# Swapping side chains on a minibinder for an archaeal RNA-binding protein

The target was an RNA-binding protein from Methanosarcinales, or possibly one domain of it: MKRLGTVLHRSGHRNLIIRGDEVRPDNVSGSLPKLNSVVVDKALNRIGTIASVFGPVKHPYFLVKGFKRIPDSETRALVNERVYIR

The starting design was a 66-residue minibinder: GIIRVTVRVKGRSEEMVMTRDLAKRFLSNENLFKRIKATLKEVYDDKEDAKEFGEKFTEEIEKAMQ

Backbone model:
Amino acid sequence: MKRLGTVLHRSGHRNLIIRGDEVRPDNVSGSLPKLNSVVVDKALNRIGTIASVFGPVKHPYFLVKGFKRIPDSETRALVNERVYIR
Amino acid sequence: GIIRVTVRVKGRSEEMVMTRDLAKRFLSNENLFKRIKATLKEVYDDKEDAKEFGEKFTEEIEKAMQ
């Protein structure tokens, strides 16, 4: 289980904007997670998949597309919480 | 793929990435455009720098998508 970052806010329907951790200087190119990787919370509940990456190379942001069945209350509770790649 | 651009604001240079699919939607969807820009304002502390950054970032993405 690898740390992806922290949820900044929700974006539209079921989507989340994640602020990634700062990329270490010696590991820049190979450190970006793969698109479509499954994202989970700290309790290993599945949240969605990585749909896009954007922002500074050294501090990337991710757009996570939430699974269709994810409750709105769950996505709301995730704001400011850490999320991970399973 | 991934688009990689350099954005310079007041002597500061930031190397930026964006997946190509997101870039297409970014340029064509005003709501998505606003959300991405708001997220990226955290890159700059100064409001004027953040505004200039947003304008220049958009220009660089447009050039890269030609």

The site ran along target residues S52 to V57, a strand leading into a loop. The binder's second strand made backbone hydrogen bonds to target V53, G55 and V57, while its first two helices set hydrophobic side chains against target F54. Nearby, target H9, S11, R19 and Y61 offered polar groups.

Every structure and binding effect described here came from computation, and none from measurement.

## 1. R35->L

Binder R35, in the second helix, rested against target S11. The predicted effect of swapping it for leucine was roughly neutral, and the starting design stayed. Leucine leaned on target H9 instead, apparently trading one contact for another of similar worth.

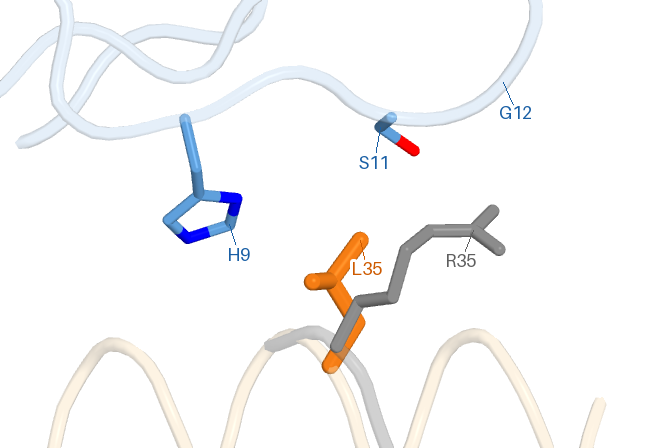
R35->L beside target H9, S11 and G12, with the old side chain gray, the new one orange and target residues blue. Dashes in these pictures mark polar contacts in a single prediction; a bond that most other predictions lack is treated as absent in the text.

## 2. E14->F + E15->G

In the binder's second strand, E14 grazed target P56, while E15 lay against target V57 and paired with its backbone. Under this candidate, predicted interaction was strongly disfavored, and it was dropped. The binder could not be placed with confidence. Flexible glycine may have loosened the strand, but the phenylalanine could also have been responsible.

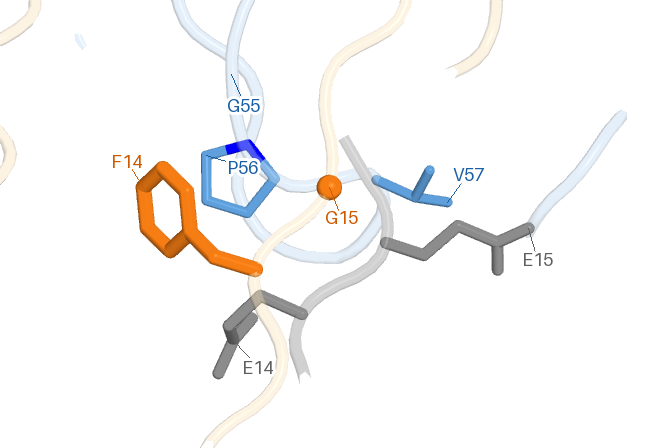
E14->F + E15->G laid onto the earlier design's pose, with target G55, P56 and V57.

## 3. L22->M + L40->D

Binder L22, in the first helix, touched target S52 and F54; L40, in the second, touched target F54 and Y61. What these swaps produced was far weaker predicted binding, so neither was kept. No reliable bound arrangement emerged. Burying aspartate's charge against aromatic rings was a plausible cause, though methionine's share was unknown.

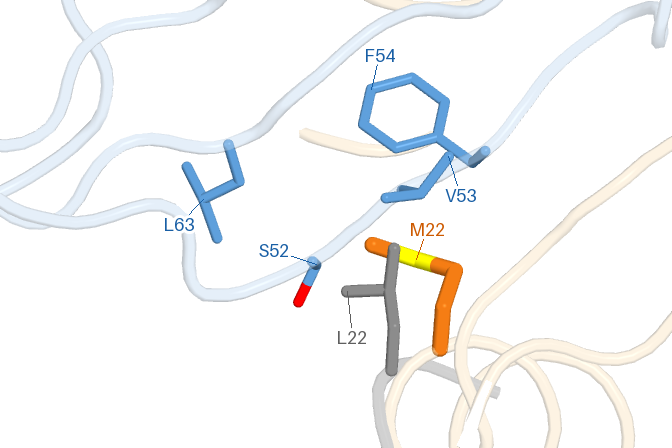
L22->M with target S52, V53, F54 and L63.

## 4. E15->P + N29->D + R35->E

Binder E15 paired with target V57, loop residue N29 had no lasting target contact, and R35 met target S11. The computed effect was favorable for binding, and this became the best design so far.

Proline kept the backbone bond to target V57, as its carbonyl can still accept one. Binder E35 touched target H9 and S11 and hydrogen-bonded to the serine. Elsewhere, binder E14 settled against target P56, and E42 bonded to target Y61. The added bonds or a stiffer strand may have helped, but no swap was isolated.

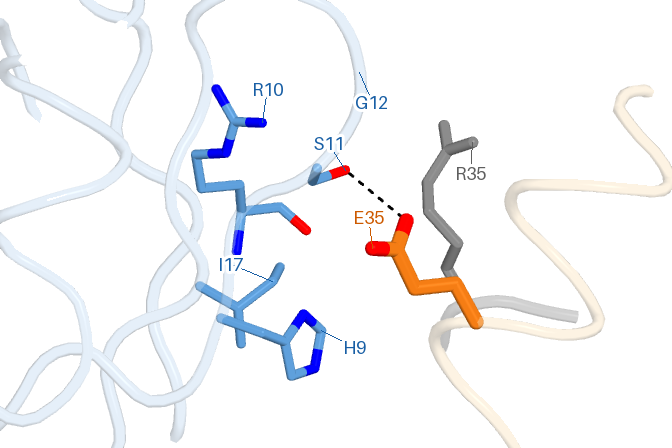
R35->E with target H9, R10, S11, G12 and I17.

## 5. L22->H + L32->I + E42->D

Binder L22 covered target S52 and F54. In the second helix, binder L32 had no consistent target contact, while E42 formed a salt bridge with target R19 and a hydrogen bond with Y61. With these swaps, modelled interaction was heavily disfavored, and they were discarded.

Aspartate kept both polar links, isoleucine stayed off the target, and histidine added a bond to target S52. However, binder L40 lost target F54 and binder V43 lost target P56, suggesting that the hydrophobic packing had been disturbed.

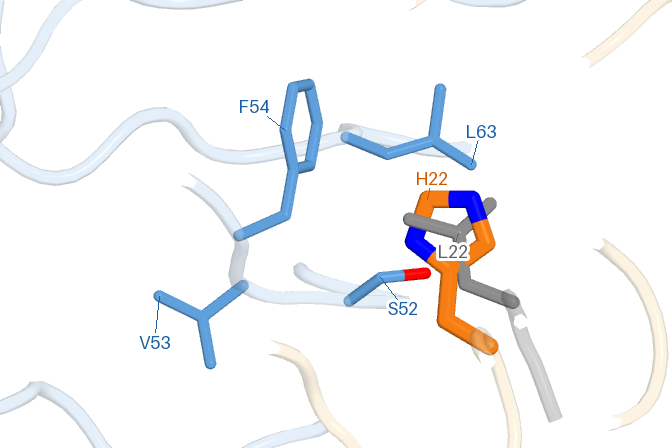
L22->H with target S52, V53, F54 and L63.

## 6. L22->S + E42->L

This candidate again replaced binder L22, against target S52 and F54, and E42, linked to target R19 and Y61. It produced much weaker predicted binding and was set aside.

Serine bonded to target S52 but no longer reached F54, and the new leucine only brushed target R19. Binder L40 and V43 also lost their packing. A hydrogen bond seemed poor compensation for nonpolar contact, although either swap could have contributed.

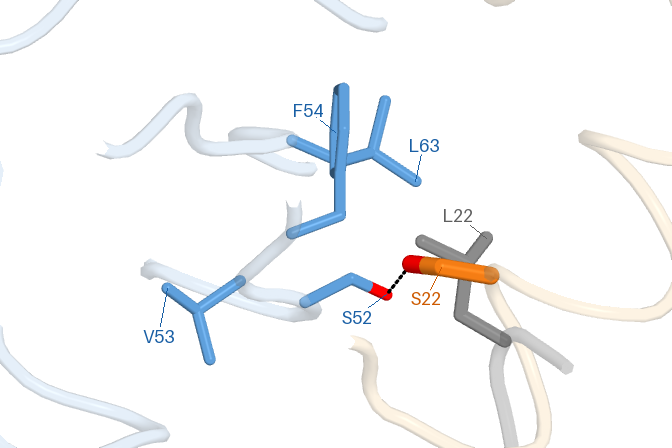
L22->S with target S52, V53, F54 and L63.

## 7. V17->I + V43->G

Binder V17, in the second strand, touched target F54 and paired with the backbone of G55. Binder V43, in the second helix, rested on target P56. The predicted effect on binding was favorable, making this the best design so far.

Isoleucine kept the backbone bond and now lay against target L32 and V53. Glycine gave up the P56 contact, and binder E42 lost its links to target R19 and Y61. Isoleucine's longer reach or the room left by glycine may have improved the fit; the contacts did not settle which.

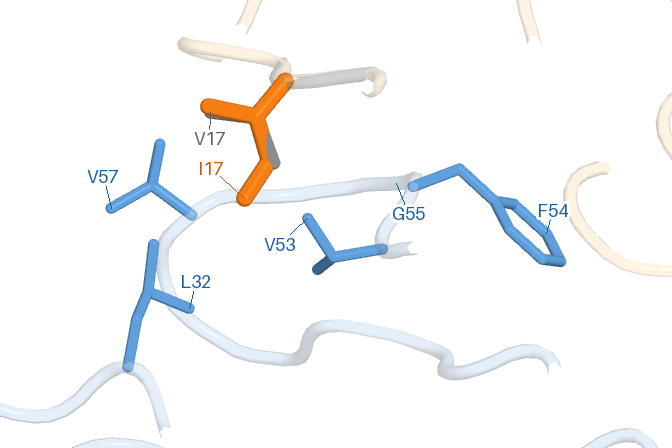
V17->I with target L32, V53, F54, G55 and V57.

## 8. I17->T + E35->R

Binder I17 touched target L32 and V53. Binder E35 touched target H9, S11 and I17, with a hydrogen bond to S11. Under this pair, computed interaction was sharply disfavored, and neither swap was kept.

Threonine retained only the backbone bond to target G55, while arginine stayed against target H9 and I17 but lost S11. Losing packing and a hydrogen bond together might have explained the drop.

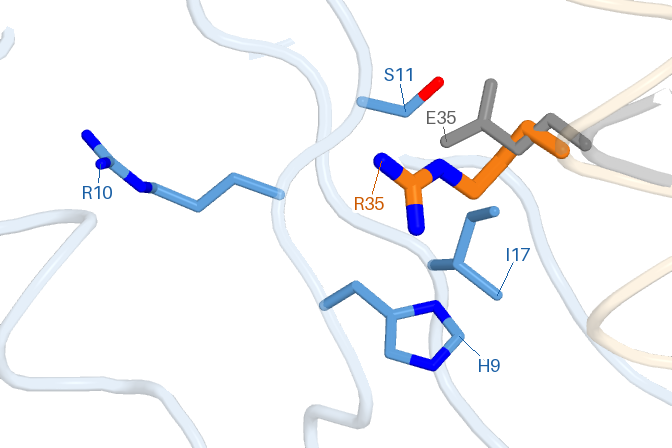
E35->R with target H9, R10, S11 and I17.

## 9. I17->N

Here binder I17, against target L32 and V53, changed alone. The swap left predicted binding essentially unaltered, so isoleucine stayed.

Asparagine kept only the backbone bond to target G55. Binder T19 lost its packing against target L35 and V53 but gained a hydrogen bond to the V53 backbone. Side-chain packing at position 17 thus looked dispensable, which cast some suspicion on the previous candidate's arginine.

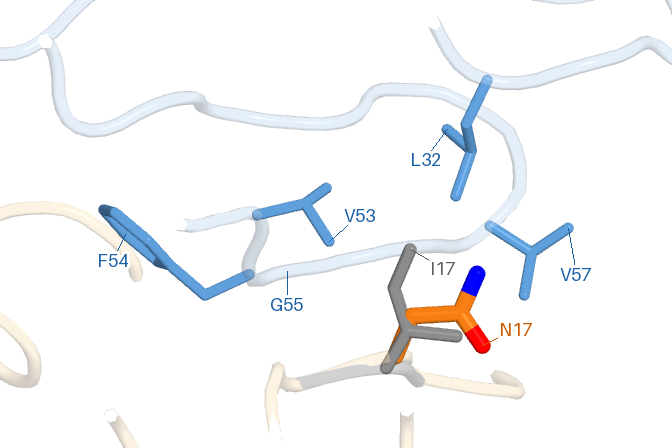
I17->N with target L32, V53, F54, G55 and V57.

## 10. F33->R

Binder F33 sat in the second helix without any persistent target contact. The modelled effect of arginine there was favorable for binding, and the candidate became the best design so far. Arginine did not engage the target either, so contacts did not explain the gain. An effect on the binder's own fold or surface was possible.

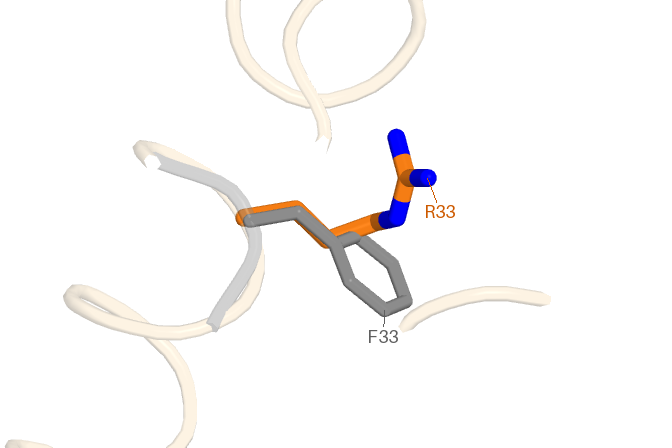
F33->R, with no target residue close enough to be drawn.

## 11. T19->V + L22->Y + T39->F

Binder T19, in the second strand, touched target L35, S52 and V53, and binder L22 touched target S52 and F54. Binder T39, in the second helix, hydrogen-bonded to target H9 and lay against F54 and Y61. Predicted interaction was strongly disfavored under these swaps, and all were dropped.

Valine preserved threonine's contacts, tyrosine added target L63, and phenylalanine added target L8 and I17 plus a backbone bond to Y61. Yet the H9 bond vanished, and binder L40 left target F54. The larger rings may have crowded the site.

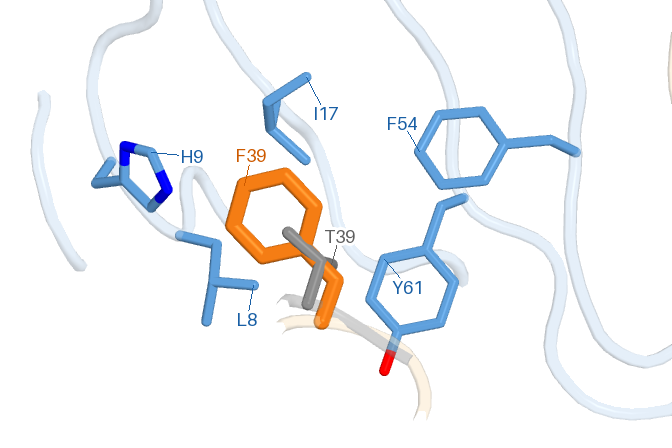
T39->F with target L8, H9, I17, F54 and Y61.

## 12. E14->D + K56->E

Binder E14 rested on target P56, while K56, in the binder's third helix, had no regular target partner. What the pair produced was nearly unaltered computed binding, and it was not adopted. Neither new residue held a target contact, while binder L40 gained one with target G55. The contact from position 14 appeared to matter little.

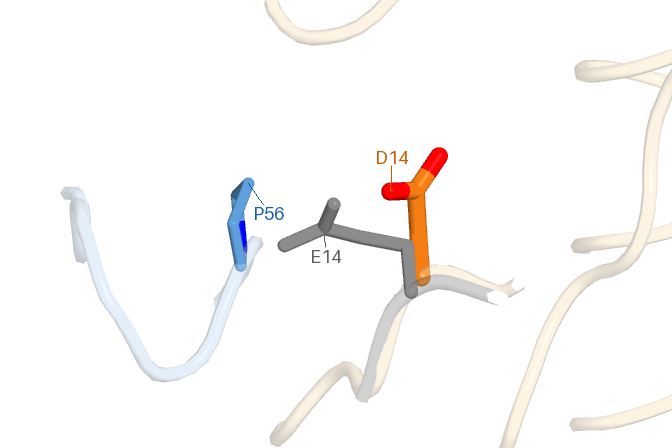
E14->D with target P56.

## 13. R4->N + E14->D + K37->V

Of these binder residues, only E14 steadily touched the target, at P56; R4 lay in the first strand and K37 in the second helix. The predicted effect was about neutral, and the best design so far stood.

None of the new side chains engaged the target. Binder E35 picked up target I17 and binder L40 picked up G55, while binder T39 lost target F54. These shifts may have balanced out.

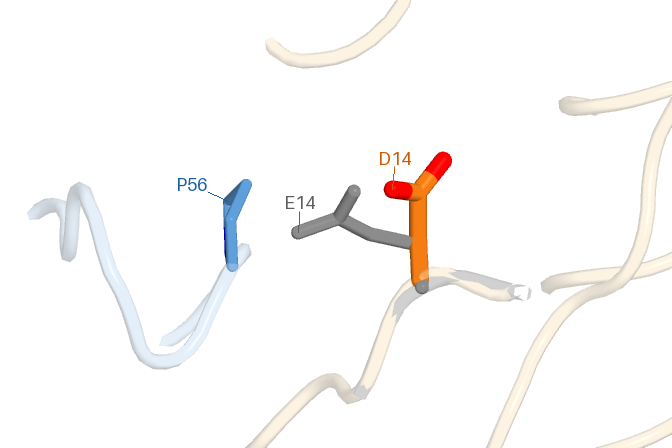
This candidate's E14->D swap beside target P56.

## 14. K37->V

Binder K37, which had no lasting target contact, now changed alone. Modelled interaction was practically unaffected, and lysine stayed. Valine also remained off the target. Once more binder L40 gained target G55 and binder T39 lost F54, suggesting a tolerated adjustment of the helix.

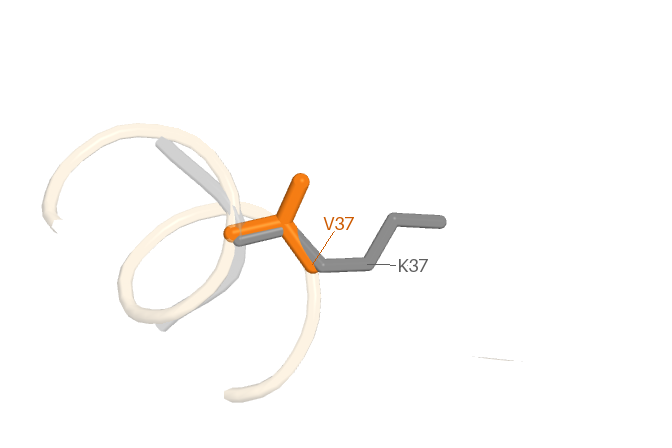
K37->V, with no target residue near enough to be drawn.

## 15. E35->L

Binder E35 touched target H9 and S11 and hydrogen-bonded to the latter. Leucine produced about the same predicted binding and was not carried forward. It lost the bond but touched target H9, S11 and I17, while binder L40 gained target G55. Nonpolar contact may have stood in for the bond, so a negative charge did not seem essential.

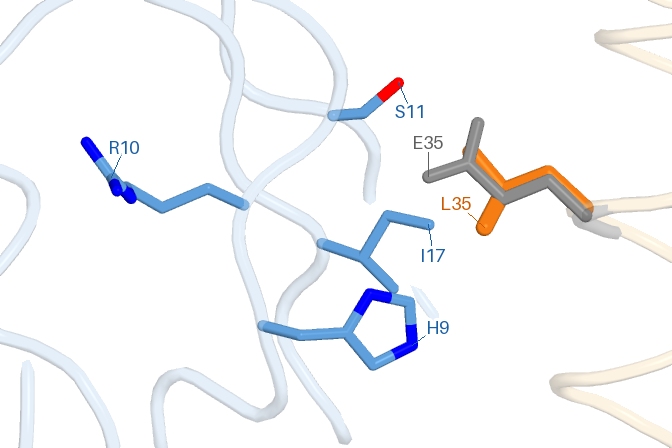
E35->L with target H9, R10, S11 and I17.

## 16. M16->H + L22->T + T39->M

Binder M16, in the second strand, lay over target G55 and P56. Binder L22 met target S52 and F54, and T39 met target H9, F54 and Y61. The computed effect was unfavorable for binding, and the candidate was dropped.

Histidine kept the old contacts, but threonine bonded to target S52 without reaching F54. Methionine touched target I17 and F54, giving up H9 and Y61. Binder E35 lost its packing on target H9 and S11, and L40 slipped off target F54 while gaining G55. Thinner coverage of F54 and H9 was a likely cause.

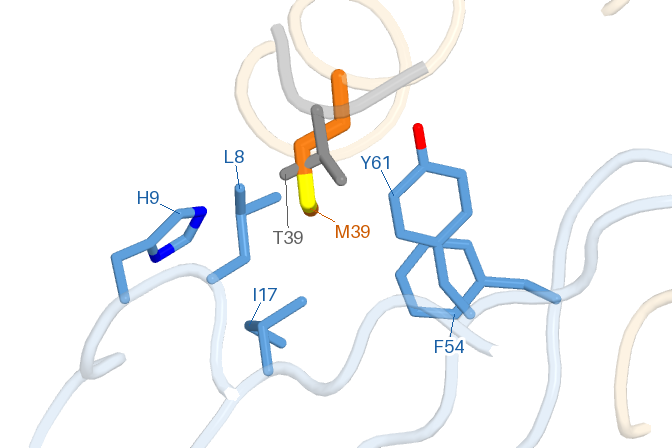
T39->M with target L8, H9, I17, F54 and Y61.

## 17. I17->H + T39->M + E42->W

Binder I17 touched target L32 and V53, and binder T39 bonded to target H9 beside F54 and Y61. In the best design so far, E42 again formed a salt bridge with target R19. Under these swaps, predicted interaction was disfavored, and none was kept.

Histidine spread onto target F54, G55 and V57, methionine touched target H9, I17 and F54, and tryptophan lay against target R19 and Y61, bonding to the tyrosine. The extra bulk perhaps failed to repay the lost H9 bond and salt bridge.

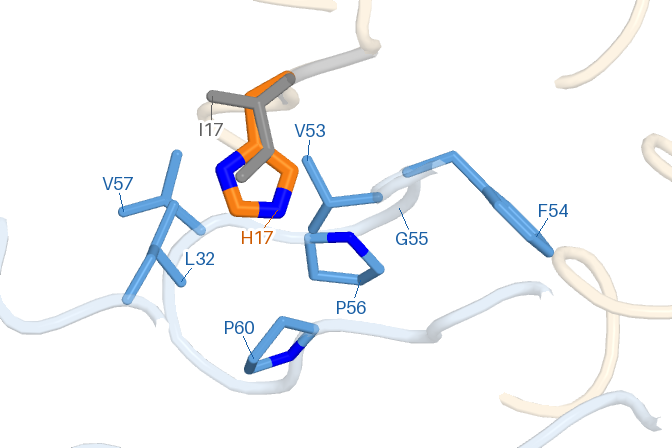
I17->H with target L32, V53, F54, G55, P56, V57 and P60.

## What this target wanted

The overall best was candidate 10: GIIRVTVRVKGRSEPMIMTRDLAKRFLSDENLRKEIKATLKEGYDDKEDAKEFGEKFTEEIEKAMQ

It carried E15->P + V17->I + N29->D + F33->R + R35->E + V43->G. Its predicted binding was far better than the starting design's, and its interface was modelled with confidence.

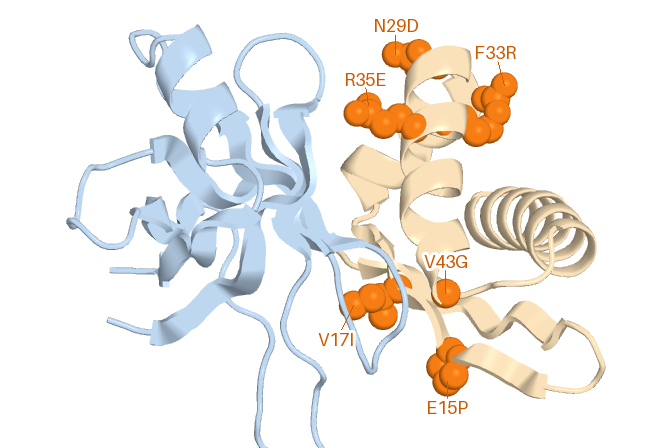
The final complex, with the target pale blue, the binder pale orange and side chains that differ from the start as orange spheres.

The predictions favored a strand whose backbone paired with target V57, G55 and V53 through binder positions 15, 17 and 19. Side chains there had some freedom: proline fitted at 15, and isoleucine or asparagine at 17. Binder M16 covered target G55 and P56.

Around target F54, they favored hydrophobic side chains at binder M18, L22, I36 and L40, with a small hydrogen-bonding threonine at 39 facing target H9. Every candidate that replaced L22 or T39 fared worse, though always alongside other swaps. At the polar edge, glutamate or leucine suited binder position 35, and E42 could pair with target R19. Arginine at binder position 33 helped without a steady contact.

The predictions argued against combinations that put glycine in the pairing strand, charge at binder position 40, polar or aromatic residues at 22, or bulk at 39. They favored keeping the leucines seated on target F54 over adding contacts around it.